Designing a minibinder against ArsD

How does a small protein grip a helical surface where greasy methionine, valine and isoleucine side chains lie among charged lysines and glutamates? Covering nonpolar atoms is generally favorable, but any polar group that loses its water needs a new partner. This is the problem posed by the arsenical resistance operon trans-acting repressor ArsD from Eubacterium. Every structure and outcome here is a computed prediction, and none comes from a binding experiment.

Target sequence: MHHIEIFDPDIQCYAGECEPMGNKEYMRITTMVENLKIAGKDIIRYNPMQEPSLYKEMPEIQQLMDEKGIAALPAVMLDGKIVKSGEYPSNKELLDWSGLSQEELVKTIMQKKMSNCKCGNDLDCCC

Starting binder, 84 residues: SEIARRDYRIGEEKYREVLRIVRAGGPTAVEEIKRVLLEMLREVRAPTAKKMVRVMIELLDEGNLDLMVEYMRQYLEIARRAAQ

Folding the sequences together gives this model.
């Protein structure tokens, strides 16, 4: 099982850095990470406002930011190695790194959402 | 049951429409698909079917079109079995 770490940028809307497309990407990745966690995958996100020491003290991130500046983030580490920088990963990349097919992930989501039904996943269920 | 057969036919029709929109692409595809899903939400009758259509809409709104399409495909397998 791979260990996936996503280093979010410092996303602030005060200076007009929040683009509509950027908001869509943020929502997509947030949902995808949550779904992968539900599927039992080892994935975590960091926020520089909540984990400032991690961003300042981790050499791989500091070197990347020294080379690219703010364009370095978001960054993705896979098993402690930088594998993507400057944009969020695609759903395909996340599935590939996690060792899941799209079909398997959706089956897990569907089963989890229907777990409150005593009758299972049948459409005739009381939920 | 009659409700299950009706709900399956509705879902099959809406899924074909979603796939046509995805294949055509374009800047309005997501908005068009949302209208299809909202129609589906109103038309299906089984409470579990309505719950599942709401999940499709959530996945779409969250920017996960690819997951939504696969969710809809798996929904149809369940709906088909219920209609038999």
């Amino acid at each position: 099982m791979h260990h996936i770490e996503i280093f979010d940028p410092d996303i602030q809307c005060y200076a007009g850095e929040c683009e509509p497309m950027g908001n869509k990407e943020y929502m997509r990745i947030t949902t995808m990470v949550e779904n992968l966690k539900i599927a039992g995958k080892d994935i975590i996100r960091y926020n520089p406002m909540q984990e400032p020491s991690l961003y300042k003290e981790m050499p791989e991130i500091q070197q990347l930011m020294d080379e690219k500046g703010i364009a370095a983030l978001p960054a993705v580490m896979l098993d402690g190695k930088i594998v993507k920088s400057g944009e969020y990963p695609s759903n395909k990349e996340l599935l590939d790194w996690s060792g899941l097919s799209q079909e398997e992930l959706v089956k897990t989501i569907m089963q989890k959402k229907m777990s409150n039904c005593k009758c299972g996943n049948d459409l005739d269920c009381c939920c | 049951s009659e409700i299950a057969r009706r709900d399956y036919r509705i879902g099959e029709e809406k899924y074909r429409e979603v796939l046509r929109i995805v294949r055509a692409g374009g800047p309005t595809a997501v908005e068009e698909i949302k209208r299809v899903l909202l129609e589906m939400l109103r038309e299906v009758r089984a409470p579990t079917a309505k719950k599942m259509v709401r999940v499709m809409i959530e996945l779409l709104d969250e920017g996960n079109l690819d997951l939504m399409v696969e969710y809809m495909r798996q929904y149809l397998e369940i709906a088909r079995r219920a209609a038999q």

Each mutant is made from, and compared with, the best design so far, called the baseline.

Problem. What does Y71F, in the binder's fourth helix, do?

Solution. Computed binding goes up, and this mutant becomes the baseline. Y71 lies against target V106 and M110; phenylalanine keeps both and adds I109. Binder M52 also shifts from target M110 to K113 and M114. Without its hydroxyl, the ring probably suits this nonpolar patch better.

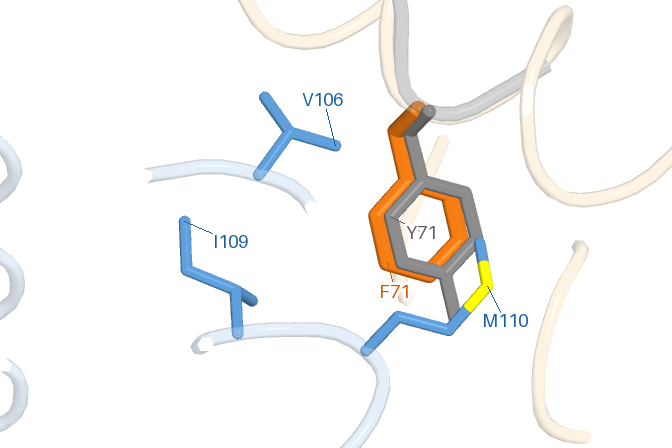
Y71F beside target V106, I109 and M110, with the old side chain gray, the new one orange and target residues blue. Dashes in these pictures mark polar contacts in a single prediction; a bond that most other predictions lack is treated as absent in the text.

Problem. Can an aliphatic side chain serve here, as in F71I?

Solution. The mutant scores far below the baseline. No reliable pose emerges, so its contacts are unknown. Short, branched isoleucine may be unable to span target V106, I109 and M110 as the ring does.

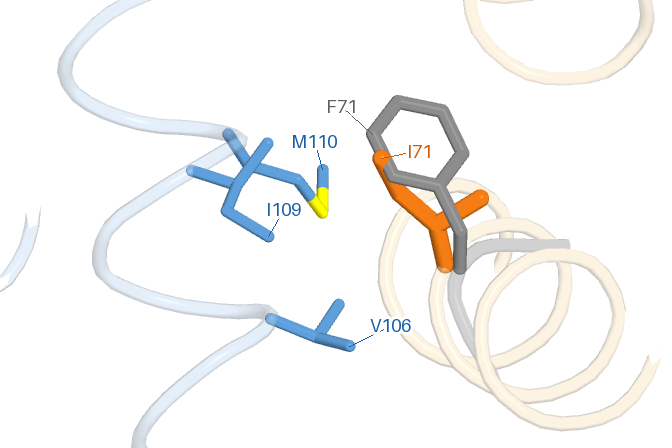
F71I with target V106, I109 and M110.

Problem. What follows from Q74E, an amide turned acid in helix 4?

Solution. Computed binding drops sharply, and the binder cannot be placed with confidence. Q74 hydrogen bonds to the backbone of target E103 and K107 while resting on V106, K107 and M110. Glutamate has a similar shape but cannot donate a hydrogen bond, a likely cause.

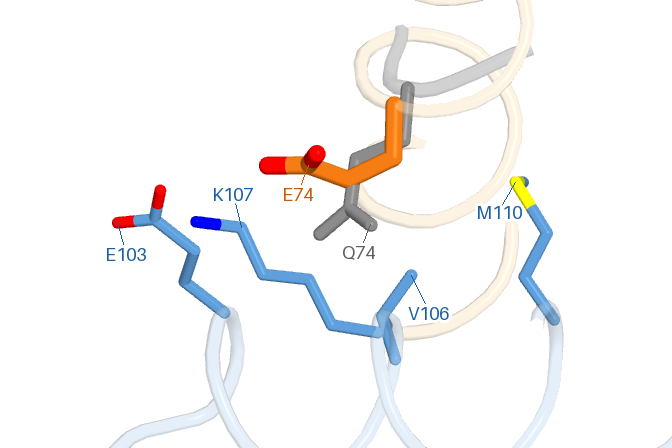
Q74E with target E103, V106, K107 and M110.

Problem. How does a small neutral residue fare there, in Q74A?

Solution. It is expected to reduce affinity greatly, again with no dependable pose. A methyl group presumably replaces neither glutamine's hydrogen bonds nor its reach.

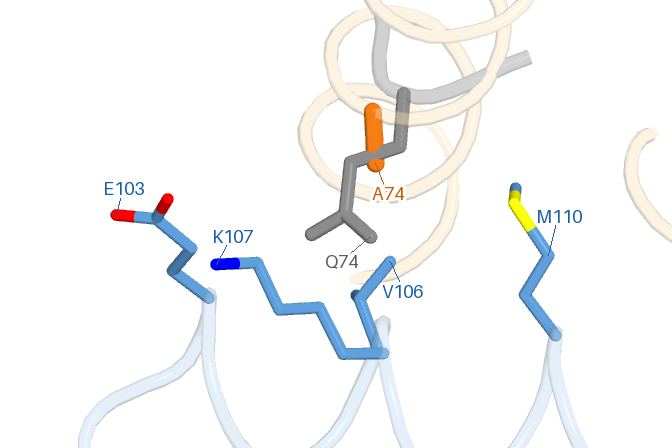
Q74A with target E103, V106, K107 and M110.

Problem. What about L67T, early in helix 4?

Solution. The mutation is predicted to diminish binding. Leucine nestles against target Q102, L105 and V106, whereas threonine offers only a hydrogen bond to Q102. That bond apparently does not repay the lost packing.

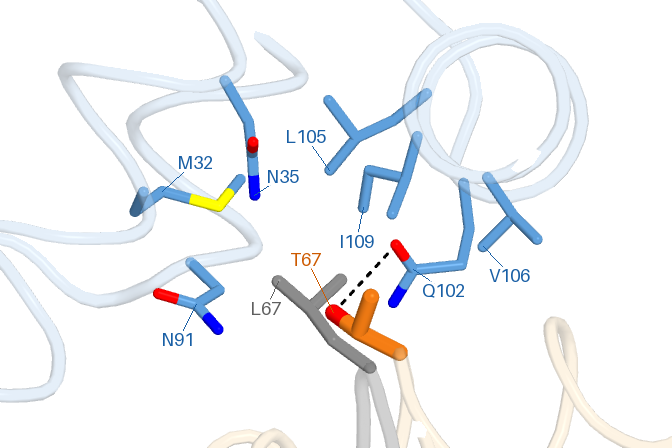
L67T among target residues including Q102, L105 and V106.

Problem. E62N removes a charge at the end of helix 3. Which way does the prediction move?

Solution. It scores above the baseline and is carried forward. Both residues make a backbone-to-backbone hydrogen bond with target R28 and a hydrogen bond to T31, and asparagine gives up packing against T31. These contacts do not explain the gain.

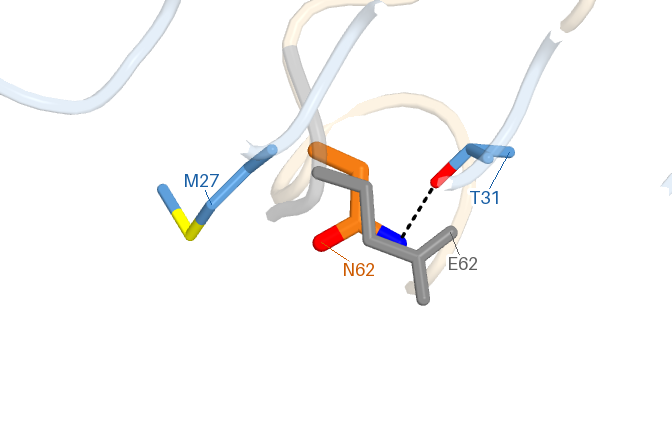
E62N with target M27 and T31.

Problem. What happens when E70S removes a charge from helix 4?

Solution. Computed binding goes down steeply. E70 sits near the like charge of target E103, yet it also leans on Q102, E103 and V106. Serine reaches only Q102, and binder Q74 loses its hold on target K107, although binder P47 gains a contact with target C127. Glutamate's packing seems to outweigh any repulsion.

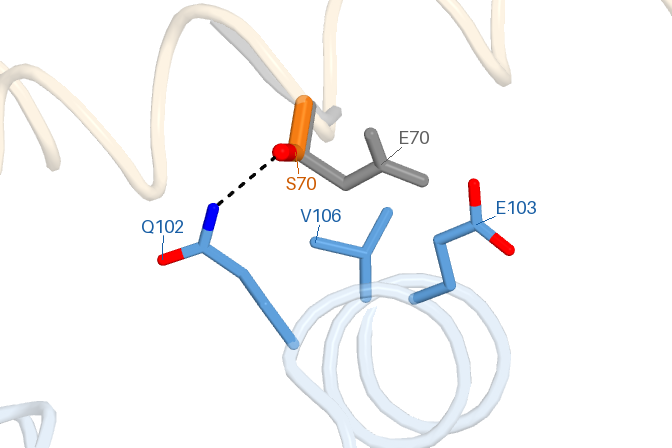
E70S with target Q102, E103 and V106.

Problem. With N62 in the binder, what does the reversal F71Y do?

Solution. A large loss of affinity is predicted. The ring loses target I109, binder M52 returns from target K113 and M114 to M110, and binder K51 loses its hydrogen bond to the K113 backbone. One hydroxyl appears to unsettle the neighboring helix too.

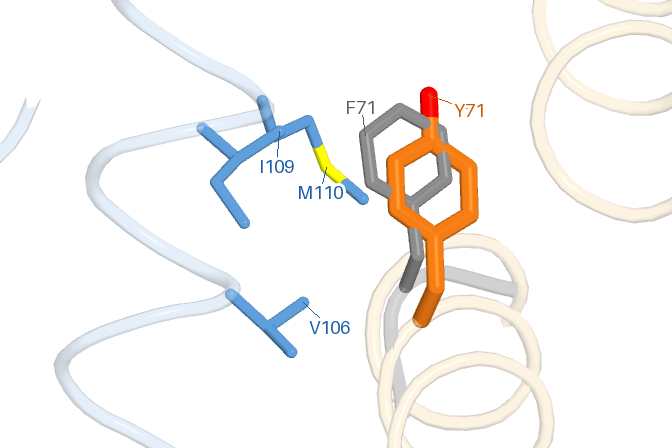
F71Y with target V106, I109 and M110.

Problem. How does R73Y, an aromatic substitution in helix 4, compare?

Solution. This mutant scores below the baseline. Arginine's salt bridge to target E103 disappears, and tyrosine finds no lasting partner. Binder F71 also loses target I109, and binder Q74 loses its hydrogen bonds to the target backbone.

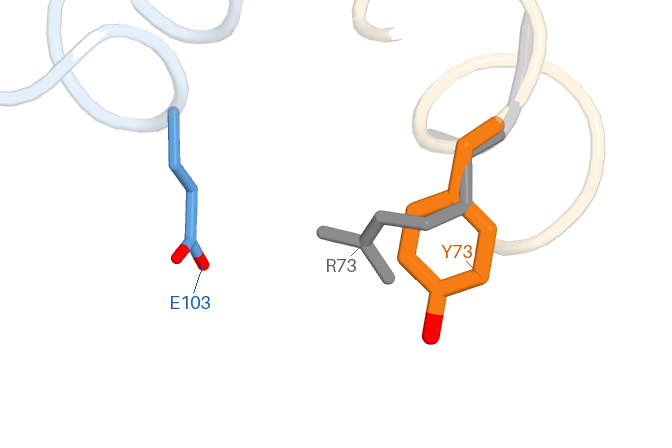
R73Y with target E103.

Problem. And a smaller ring, R73H?

Solution. Computed binding is essentially unchanged, and the baseline keeps arginine. Histidine also forfeits the salt bridge without replacing it, and binder D66 loses a backbone hydrogen bond to target Q102. The bridge therefore looks dispensable, and tyrosine's cost more likely comes from disturbing F71 and Q74.

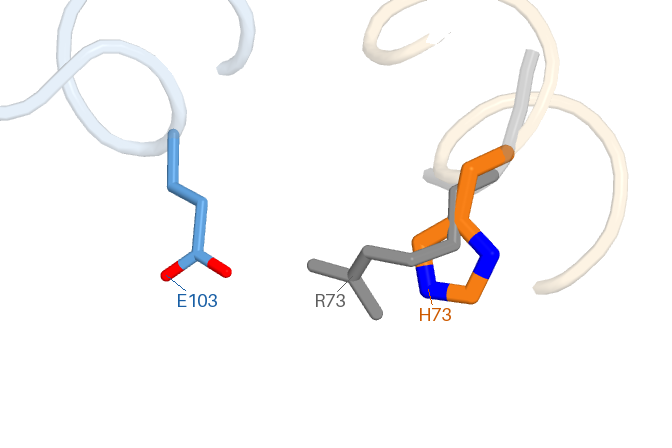
R73H with target E103.

Problem. Alanine favors helices, so what does E70A bring?

Solution. It is predicted to diminish binding severely. Like serine, alanine keeps target Q102 but loses E103 and V106. Binder Q74's hydrogen bonds to the target backbone go too, as does binder D66's bond to Q102. Both short replacements suggest that E70's length helps seat this helix.

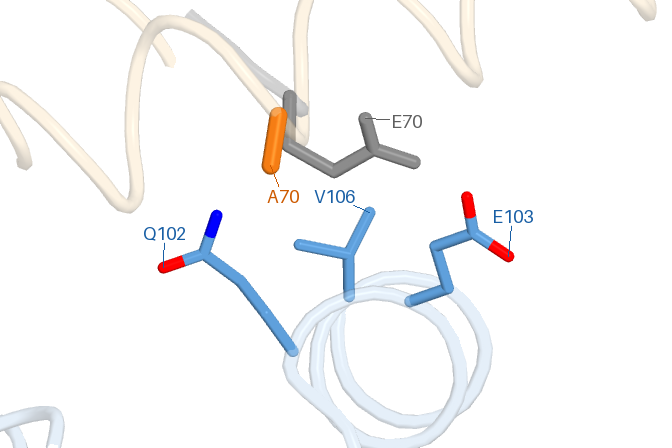
E70A with target Q102, E103 and V106.

Problem. What is the effect of G63L, in the loop between helices 3 and 4?

Solution. The mutant falls far below the baseline, with no trustworthy model of the complex. Glycine only grazes target R28, so lost contact is an unlikely explanation. The turn may need glycine's backbone freedom or lack room for leucine.

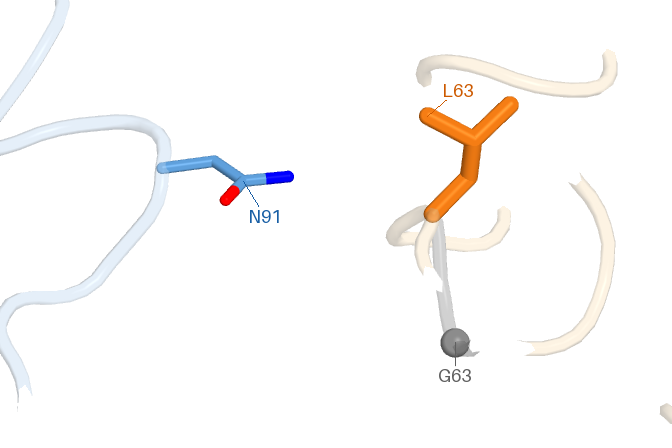
G63L laid onto the earlier design's pose, with target N91.

Problem. Next door, N64Q lengthens an amide by one carbon. What results?

Solution. Computed binding goes down. Asparagine rests against target R28 and hydrogen bonds to N91. Glutamine keeps the N91 bond but trades the R28 packing for a hydrogen bond to that residue's backbone and a contact with T31. Nothing in this exchange clearly accounts for the loss.

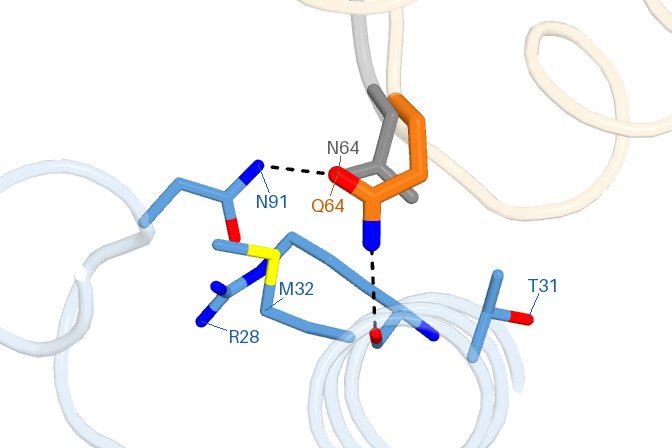
N64Q with target R28, T31, M32 and N91.

Problem. Back in helix 4, how does Q74Y fare?

Solution. Affinity is expected to fall a long way. Tyrosine still covers target V106, K107 and M110, and binder Y75 gains M110, but the hydrogen bonds to the E103 and K107 backbone vanish. Together with Q74E and Q74A, this points to a need for glutamine's precisely placed amide.

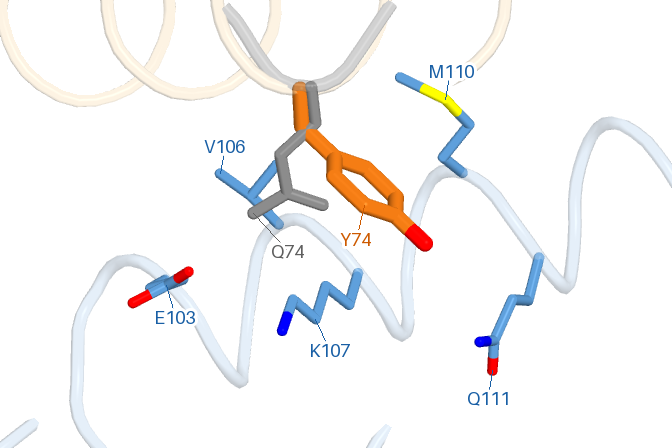
Q74Y with target E103, V106, K107, M110 and Q111.

Problem. K51F swaps a charge for a ring in helix 3. What is the outcome?

Solution. It is predicted to boost binding and joins the baseline. Lysine's hydrogen bond to the backbone of target K113 gives way to packing against K113 and C117. Binder E58 gains a salt bridge to K113, and binder D66 a hydrogen bond to target N91, while the binder-to-target contacts of M52 with K113, D66 with Q102 and I78 with M114 lapse. Covering K113's hydrocarbon stem while removing a nearby positive charge plausibly helps.

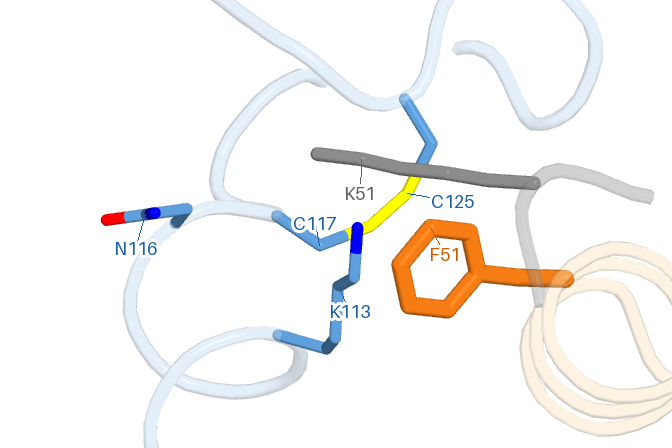
K51F with target K113, N116, C117 and C125.

Problem. Now that the binder carries F51, how does F71Y behave?

Solution. It is expected to reduce affinity. Tyrosine again misses target I109. Binder F51 picks up target M114, but binder M52 loses it, and binder I78 loses target M110. The predicted preference for phenylalanine holds in each background tried.

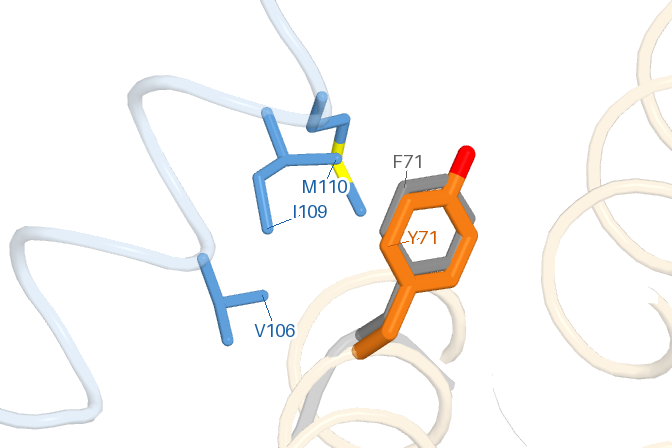
F71Y beside target V106, I109 and M110.

Problem. Does K50R, which keeps the charge in helix 3, matter?

Solution. It scores about level with the baseline and is not adopted. Neither side chain makes a persistent contact with the target, which probably explains the indifference.

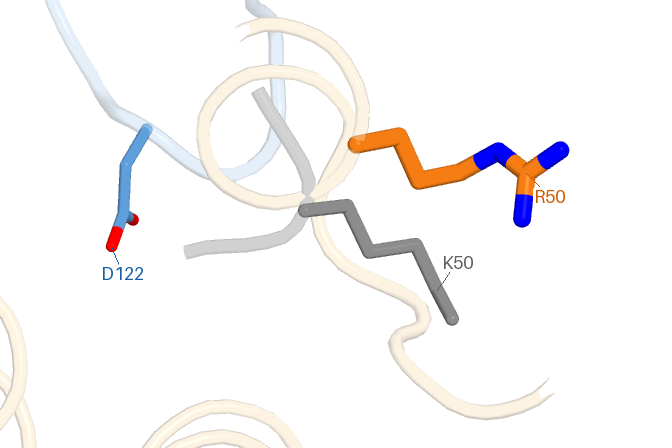
K50R with target D122.

The best design combines K51F, E62N and Y71F. It scores far above the start, and its interface is predicted with confidence.

Final binder: SEIARRDYRIGEEKYREVLRIVRAGGPTAVEEIKRVLLEMLREVRAPTAKFMVRVMIELLDNGNLDLMVEFMRQYLEIARRAAQ

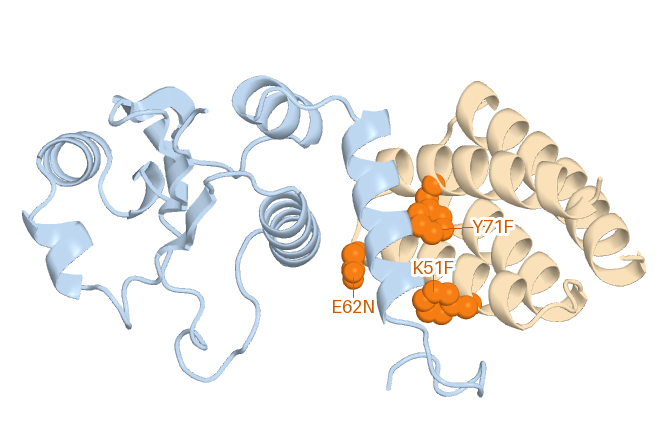
The final complex, with the target pale blue, the binder pale orange and the side chains changed by K51F, E62N and Y71F as orange spheres.

What, then, does this target want? The predictions favor nonpolar cover for the target helix bearing L105, V106, I109 and M110, supplied by binder L67 and F71 with M52 and I78 alongside. They favor glutamine at binder position 74 for its hydrogen bonds to the target backbone, and the long glutamate at 70 despite the like charge nearby. Around target K113, they favor the ring of binder F51, accompanied by V55 and the salt bridge from E58. At the polar edge formed by target R28, T31 and N91, they prefer binder asparagines at 62 and 64 with glycine between them.

Binder position 50 tolerates arginine, and 73 tolerates histidine but not tyrosine. The predictions argue against tyrosine or isoleucine at 71, shorter side chains at 67 or 70, loss of the amide at 74, and added bulk in the loop at 63 or 64.